# Nanobody variants against a Porphyromonas nitroreductase-domain protein

The target was a nitroreductase domain-containing protein from Porphyromonas. The site considered here combined a helix near the start of the chain, the end of a later helix and neighbouring loops.

Target sequence: MDFRDLVMERYSVRQCDTTREIPEEDMQLILDAAVQAPTACNNQPFRIYRIRSREMRERAEQWYNRAHFRTAREVLLIVGEDAAAYVYPDKENNSLYTDTAIAIAYMQLQAEDLGIGSVWINAFDRPLCARDMGLEMGRETPVALLALGYPLPDATRPTRKRKSMGDLVKTI

Starting nanobody: QLQLVESGGGLVQAGGSMRLSCAASRNIVDYILGWHRQAPGKQRELVAKIGSDWTEYADSVKGRFTISRDNTKNTVYLQMNSLKVEDTAVYYCAAYDRRSNAYYWGQGTQVTVSS

Folding the sequences together gives this model.
């Protein structure tokens, strides 16, 4: 797909076609997109958990208890490794959320190129997720859930709204 | 295997309007669709594109031309208003299948704008 068209086509797909599974080779392309994403100092300060077991899917649905989430065909948990993130010169900020955001965006664009829908989920129960996953808070940060699946054949896209380029971009 | 057939071309006076249609032989929901044109002695150029919920236009036609699609009729349209002599060209319908990474083209329809 032309890259500009890819950027324009991608939207948050919440309800998925539960009759279609994502091919394993397509999942590998999506996961490899995260591996290829740039990170500060090439630190790659994250792990990706592919949630496949019934038990873990049920727990993930407690972290984010929404009906559409139960239709997802693949669920990824992106965990930041705090100590591996590049600490900026100001010593107060680091690259953890920037590096993980780039990796997730790469995965979403790769999925869209394959015709696979996705939605990035921030509003989930991170303390419960950390407990269920055995994550050490302060060292291992649950950054996001990424839900993947094919859009329904008759899905209605939300109306796209964006601020103007002039509102966001200033030349100085 | 996807076939595209343009219609609606012809002769029109400058300042006039014309609507082109492109019928597809298959469901077009998953395609990115477009209109291109080729004037005599020039390279084929993009006129307009339409995706699932977005459109894009060449600068030369912005505000004058409108692309639209009817997925239930497997048809894409180009409404051309305020036509200029410079719009004289063969207009081609195009479809891009993102699943197969394949482009499909119609045979074209002549649009002639007289002064």
């Amino acid at each position: 797909m032309d890259f500009r068209d890819l950027v324009m086509e991608r939207y948050s797909v919440r309800q998925c076609d539960t009759t279609r599974e994502i091919p394993e080779e397509d999942m590998q392309l999506i996961l490899d997109a995260a591996v290829q994403a740039p990170t500060a100092c090439n630190n790659q300060p994250f792990r990706i958990y592919r949630i496949r077991s019934r038990e873990m899917r049920e727990r993930a649905e407690q972290w984010y208890n929404r009906a559409h989430f139960r239709t997802a065909r693949e669920v990824l948990l992106i965990v930041g490794e705090d100590a591996a993130a590049y600490v900026y010169p100001d010593k107060e900020n680091n690259s953890l959320y920037t590096d993980t955001a780039i990796a997730i965006a790469y995965m979403q664009l790769q999925a869209e190129d394959l015709g696979i829908g996705s939605v990035w989920i921030n509003a989930f129960d991170r303390p419960l997720c950390a407990r269920d996953m055995g994550l050490e808070m302060g060292r291992e940060t649950p950054v996001a859930l990424l839900a993947l699946g094919y859009p329904l054949p008759d899905a209605t896209r939300p109306t796209r709204k964006r601020k103007s380029m002039g509102d966001l971009v200033k030349t100085i | 295997q996807l076939q595209l057939v343009e219609s609606g071309g012809g002769l029109v006076q400058a300042g006039g309007s014309m609507r082109l249609s492109c019928a597809a032989s298959r469901n077009i929901v998953d395609y990115i669709l477009g209109w291109h044109r080729q004037a005599p002695g020039k390279q084929r150029e993009l006129v307009a594109k339409i995706g699932s919920d977005w459109t894009e236009y060449a600068d030369s036609v912005k505000g004058r031309f409108t692309i639209s699609r009817d997925n239930t009729k497997n048809t894409v349209y180009l409404q051309m208003n305020s036509l200029k002599v410079e719009d004289t060209a063969v207009y081609y319908c195009a479809a891009y299948d993102r699943r197969s990474n394949a482009y499909y083209w119609g045979q074209g329809t002549q649009v002639t704008v007289s002064s």

All structures and binding effects were computed, and none was measured. Numbering runs sequentially along each chain, without an antibody scheme. Each mutant was made from, and compared with, the best binder so far, called the reference.

## G51→A, S52→F and Y96→K

This mutant combined G51→A and S52→F in CDR2 with Y96→K in CDR3. The starting binder could not be placed reliably on the target, so its contacts were unknown. The changes made for a worse predicted binder. The mutant's placement was also uncertain, leaving the loss unexplained.

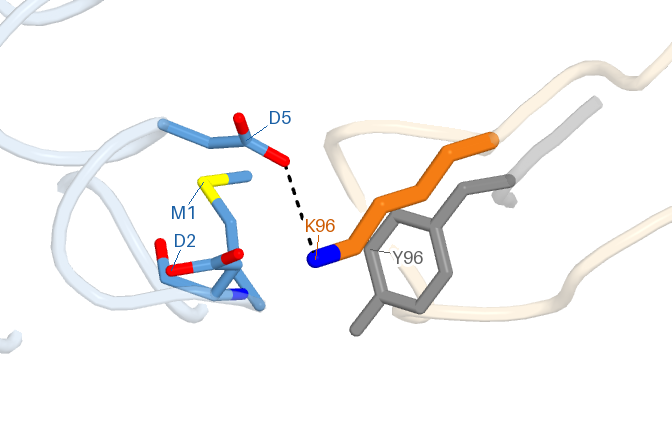
Y96→K is shown with target M1, D2 and D5, with the old side chain in gray, the new one in orange and target residues in blue. Each close-up shows one of several predicted models, with close polar atoms joined by dashes; the text goes by what most predictions agree on, which may be fewer bonds.

## R98→V

The R98→V variant replaced a CDR3 arginine, whose partners were unknown, with a short, branched hydrophobic residue. It was predicted to be the weaker binder. No dependable pose emerged to suggest why.

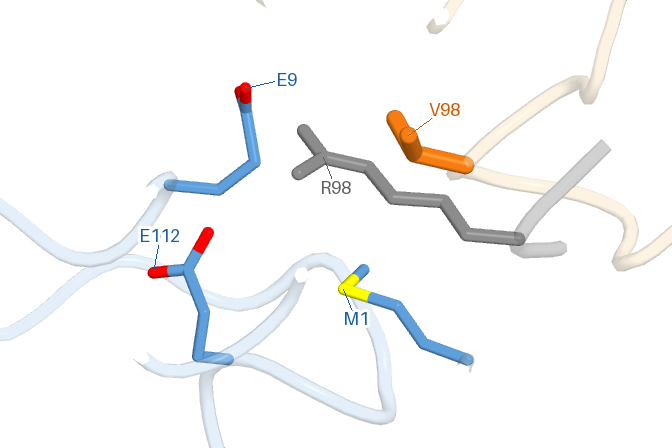
R98→V is shown with target M1, E9 and E112.

## D53→M and E56→L

D53→M and E56→L made two acidic CDR2 residues hydrophobic, again without known contacts. Applied to the reference, the pair was roughly binding-neutral in the prediction. The pose remained unresolved, and the starting design was kept.

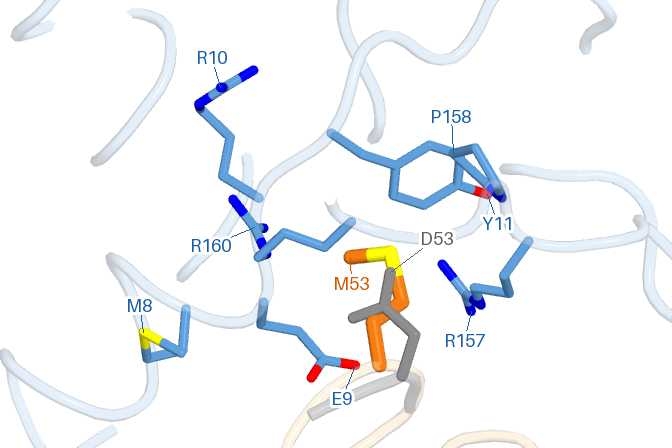
D53→M is shown with target residues including M8, E9, R157 and R160.

## G51→P, S52→Y and D53→G

G51→P, S52→Y and D53→G altered consecutive CDR2 residues with no assigned partners. Against the target, they made for a worse binder in the model. Moving a glycine and adding a proline could have distorted the loop, but there was no trustworthy pose to support that explanation.

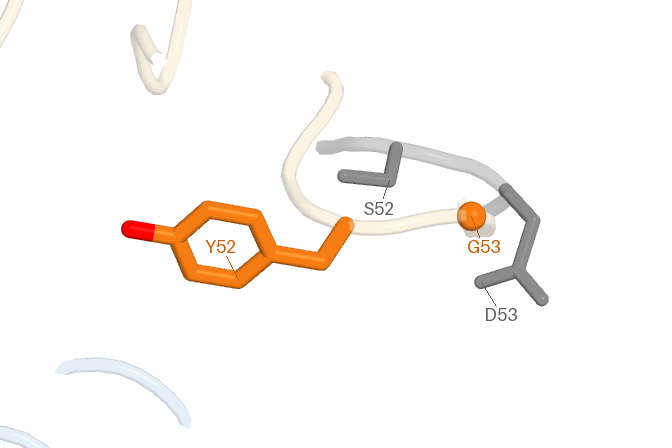
S52→Y and D53→G are shown with the old binder overlaid on the new pose and no target residue near enough to draw.

## N101→L

The N101→L variant exchanged a polar CDR3 residue, whose contacts were undetermined, for leucine. It was predicted to be the stronger binder and became the reference. The nanobody now adopted a credible pose, with its L101 just reaching target D113 and L114. A nonpolar side chain may have suited the target leucine, although such light contact hardly explained the whole gain.

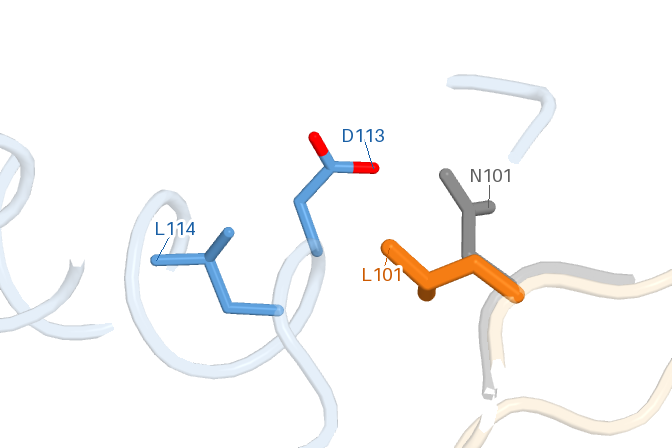
N101→L is shown with target D113 and L114, with the old binder overlaid on the new pose.

## D30→E, Y96→K and R98→L

This mutant joined D30→E in CDR1 with Y96→K and R98→L in CDR3. Binder D30 had grazed target P153, and binder Y96 had rested on target M1. Binder R98 had lain against target M1 and E9, forming salt bridges with E9 and E112. Applied to the reference, the changes favored predicted binding, and all were carried forward.

The pose shifted. Binder E30 packed against and hydrogen-bonded to target Y11 and formed a salt bridge with target R157, plausibly through glutamate's longer reach. Binder L98 kept the packing against target M1 and E9, while binder K96 only brushed M1. Binder R99 took over the bridge to target E112, and binder V29 met target R157. There were apparent costs: binder K49 lost its bridge to target D2, binder S52 lost its hydrogen bond to target R157, and binder D53 approached the similarly charged target E9. This mutant alone could not apportion the gain.

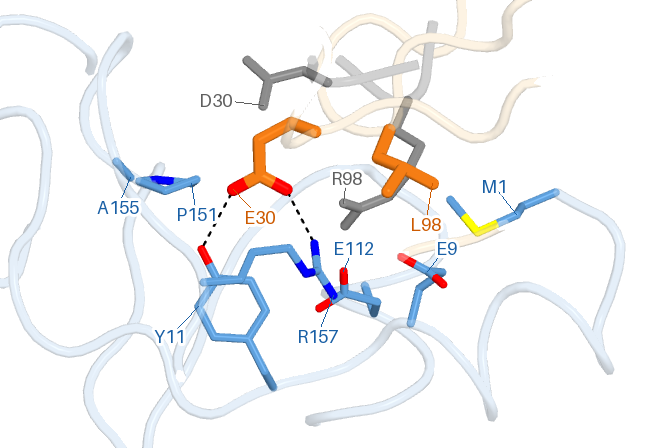
R98→L and D30→E are shown with target residues including M1, E9, Y11, E112 and R157.

## I32→K

I32→K placed a charge at a CDR1 position that had packed against target D5 and E9. The change made for a worse predicted binder. The lysine formed a salt bridge with target D5 but lost E9, and the pose moved. Binder D53 gained contacts with target R157 and R160, whereas binder V29 left R157 and binder E30 lost its bonds to target Y11 and R157. The new ion pairs probably failed to repay the disrupted CDR1 contacts.

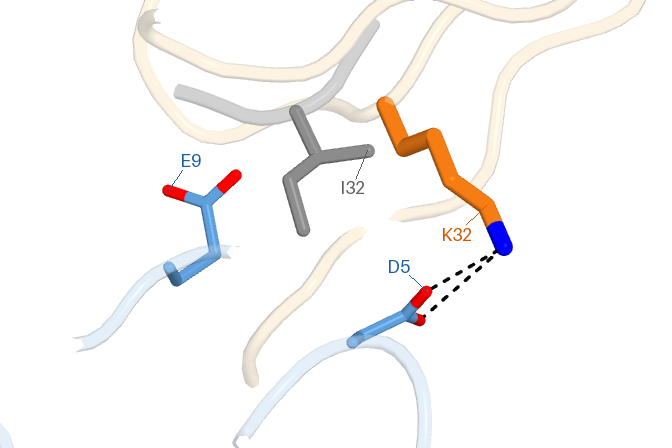
I32→K is shown with target D5 and E9.

## L98→R

The L98→R variant restored arginine where leucine had lain against target M1 and E9. It was by far the weaker binder in the prediction and could no longer be placed reliably. This reversal isolated position 98 as important, suggesting that leucine's compact shape suited the spot better than a long cation, despite the nearby target acids.

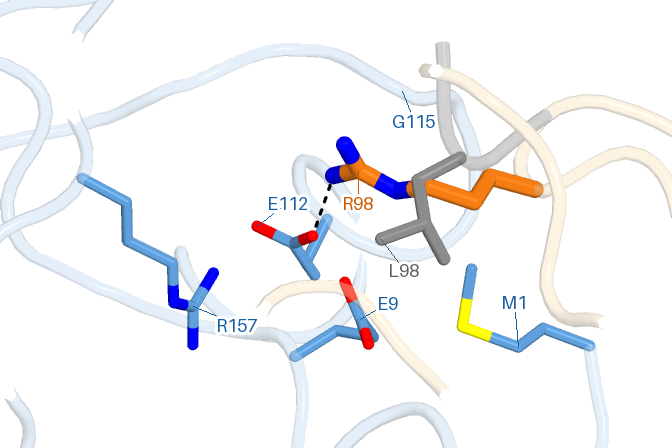
L98→R is shown with target M1, E9, E112, G115 and R157.

## W54→L beside D53

W54→L shrank a CDR2 residue that had contacted target D5, M8 and E9 and hydrogen-bonded to E9. Applied to the reference, it was computed to be about binding-neutral and was not kept. Leucine retained those partners, bonding to target E9 through backbone. Binder D53 gained a backbone hydrogen bond with target E9 and a salt bridge with target R157. However, binder E30 and E56 lost their bridges to target R157 and R4, respectively, and binder S52 lost a hydrogen bond to target E9. Gains and losses apparently cancelled.

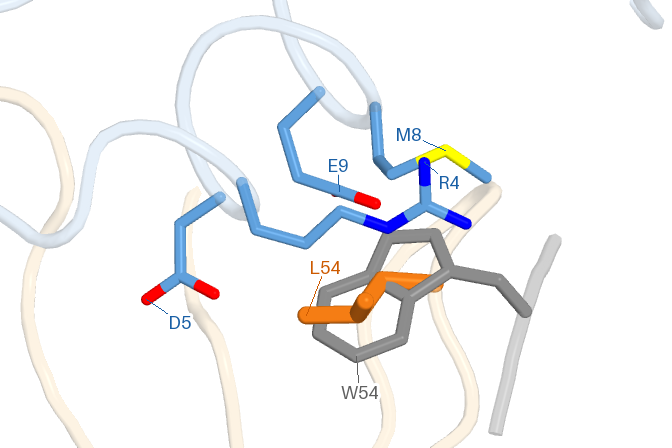
W54→L is shown with target R4, D5, M8 and E9.

## G51→I, L98→H and R99→Q

G51→I, L98→H and R99→Q were made together. The glycine had skimmed target E9, and the leucine had packed against target M1 and E9. The arginine had engaged the target through a salt bridge to E112, a hydrogen bond to the G115 backbone and packing with P151, although it lay near the positive R157. The changes made for a far worse predicted binder, without a reliable pose. Losing the CDR3 contacts was a likely cause, but crowding at binder position 51 could not be excluded.

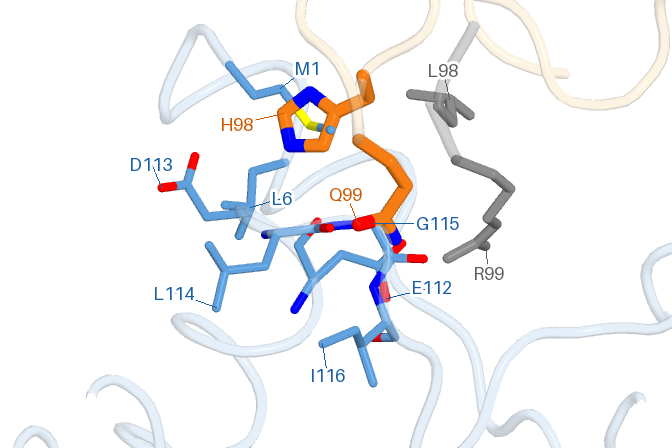
R99→Q and L98→H are overlaid on the earlier pose, with target residues including M1, E112 and G115.

## Y31→M and D53→N

The variant carrying Y31→M and D53→N altered CDR1 and CDR2. Binder Y31 had made no persistent contact, while binder D53 had formed a salt bridge with target R160 but lay near the acidic target E9. The variant was modelled as the stronger binder and became the reference.

Binder N53 hydrogen-bonded to the backbone of target R160, binder M31 found no lasting partner, and binder E56 lost its bridge to target R4. Relief of repulsion from target E9 was a plausible reason, though an indirect effect of the methionine remained possible.

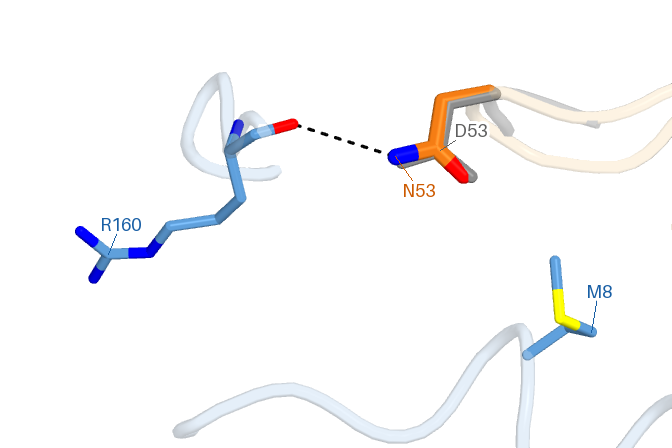
D53→N is shown with target M8 and R160.

## V29→G and L98→R

V29→G removed a side chain resting on target R157, and L98→R replaced one resting on target M1 and E9. Applied to the reference, the pair strongly disfavored predicted binding. No dependable pose remained. L98→R alone had done similar damage earlier, so the glycine's contribution was unclear.

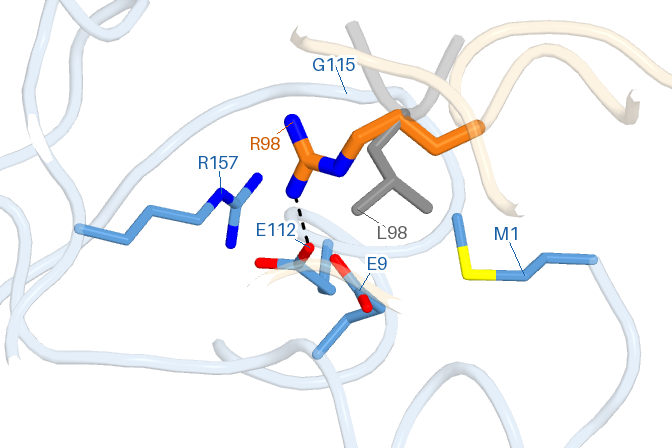
L98→R is shown with target residues including M1, E9 and R157.

## L101→R

L101→R introduced a charge where the binder had packed against target L114. Against the target, it made for a worse binder in the model. Arginine still touched that leucine, and binder E56 regained its bridge to target R4 while escaping target D5. These contacts did not explain the loss, though holding a charge beside a nonpolar residue may have been costly.

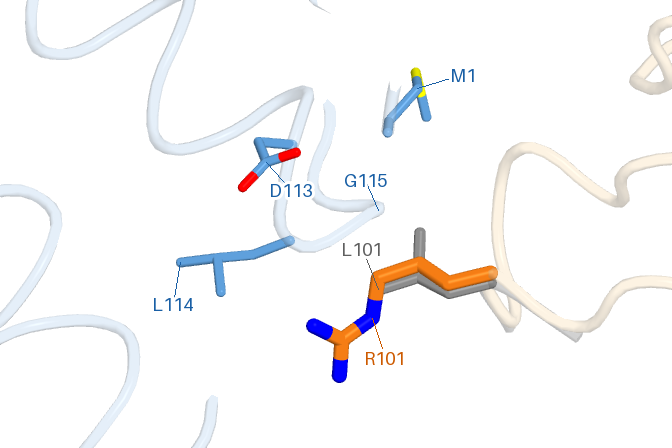
L101→R is shown with target M1, D113, L114 and G115.

## W54→L beside N53

The W54→L variant was rebuilt from the reference that now carried M31 and N53. Tryptophan had still contacted target D5, M8 and E9, with a hydrogen bond to E9. The variant was predicted to be the stronger binder and was carried forward.

Leucine packed only against target M8 and made a backbone hydrogen bond with target E9. Binder N53 gained packing with target M8 and backbone-mediated hydrogen bonds with M8 and E9, while binder S52 lost a hydrogen bond to E9. The smaller residue may have let its neighbour settle against the acidic helix, an approach likely to suit asparagine better than the earlier aspartate.

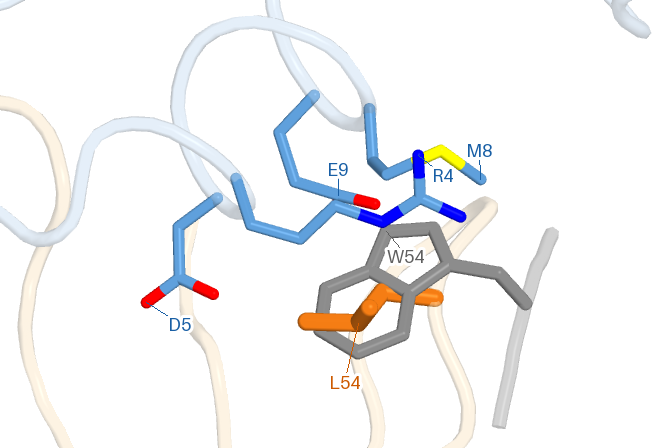
W54→L is shown with target R4, D5, M8 and E9.

## K49→R and N53→R

K49→R and N53→R placed arginines in CDR2. The lysine had formed a salt bridge with target D5, and the asparagine had fitted among target M8, E9 and R160. Applied to the reference, the pair heavily disfavored computed binding, and the pose became uncertain. Arginine at binder position 53 may have been too bulky or been repelled by target R157 and R160, but neither change was tested alone.

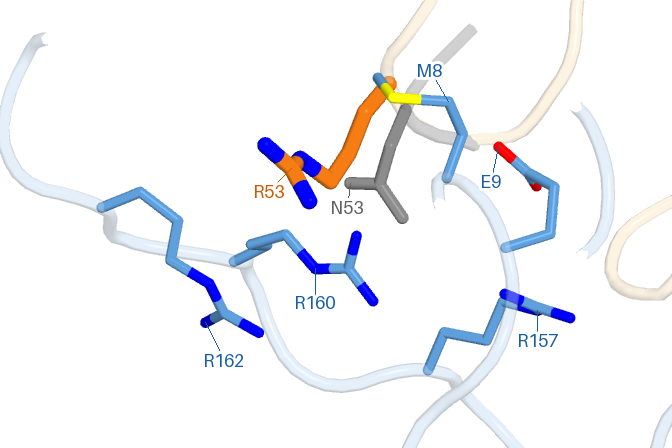
N53→R is overlaid on the earlier pose, with target M8, E9, R157, R160 and R162.

## The resulting design

The best design carried D30→E, Y31→M, D53→N, W54→L, Y96→K, R98→L and N101→L. It was predicted to bind far better than the start, with moderate confidence in its interface.

Final sequence: QLQLVESGGGLVQAGGSMRLSCAASRNIVEMILGWHRQAPGKQRELVAKIGSNLTEYADSVKGRFTISRDNTKNTVYLQMNSLKVEDTAVYYCAAKDLRSLAYYWGQGTQVTVSS

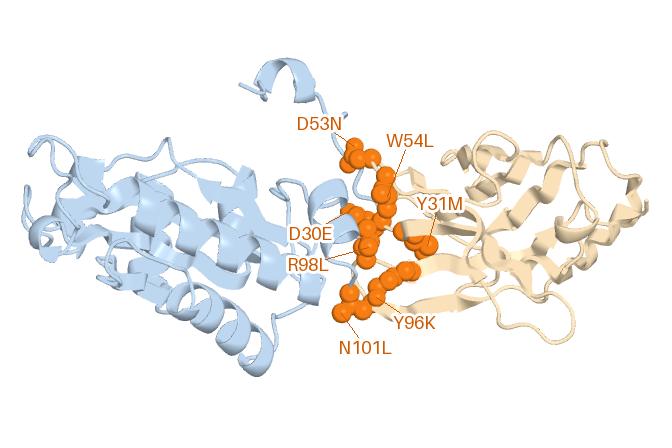
The final complex is shown with the target in pale blue, the binder in pale orange and side chains that differ from the start as orange spheres.

In CDR3, the predictions favored leucine at 98 against target M1 and E9, and leucine at 101 against target L114. Between them, binder R99 paired with target E112. In CDR1, the preferred design set the acidic E30 against target Y11 and R157, with the nonpolar binder residues V29 on target R157 and I32 on target D5 and E9. In CDR2, the predictions favored a neutral, hydrogen-bonding N53 beside a compact L54 at target M8 and E9, with binder K49 bridging to target D5. Binder positions 29, 30, 49, 53 and 99 were never changed alone, so their roles were less certain.

The predictions disfavored positive charges in place of the aliphatic residues at binder positions 32, 98 and 101, even near target acids. Hydrophobic changes still depended on context: valine at 98 lowered predicted binding in the starting design, and leucine at 54 helped only once the binder carried M31 and N53.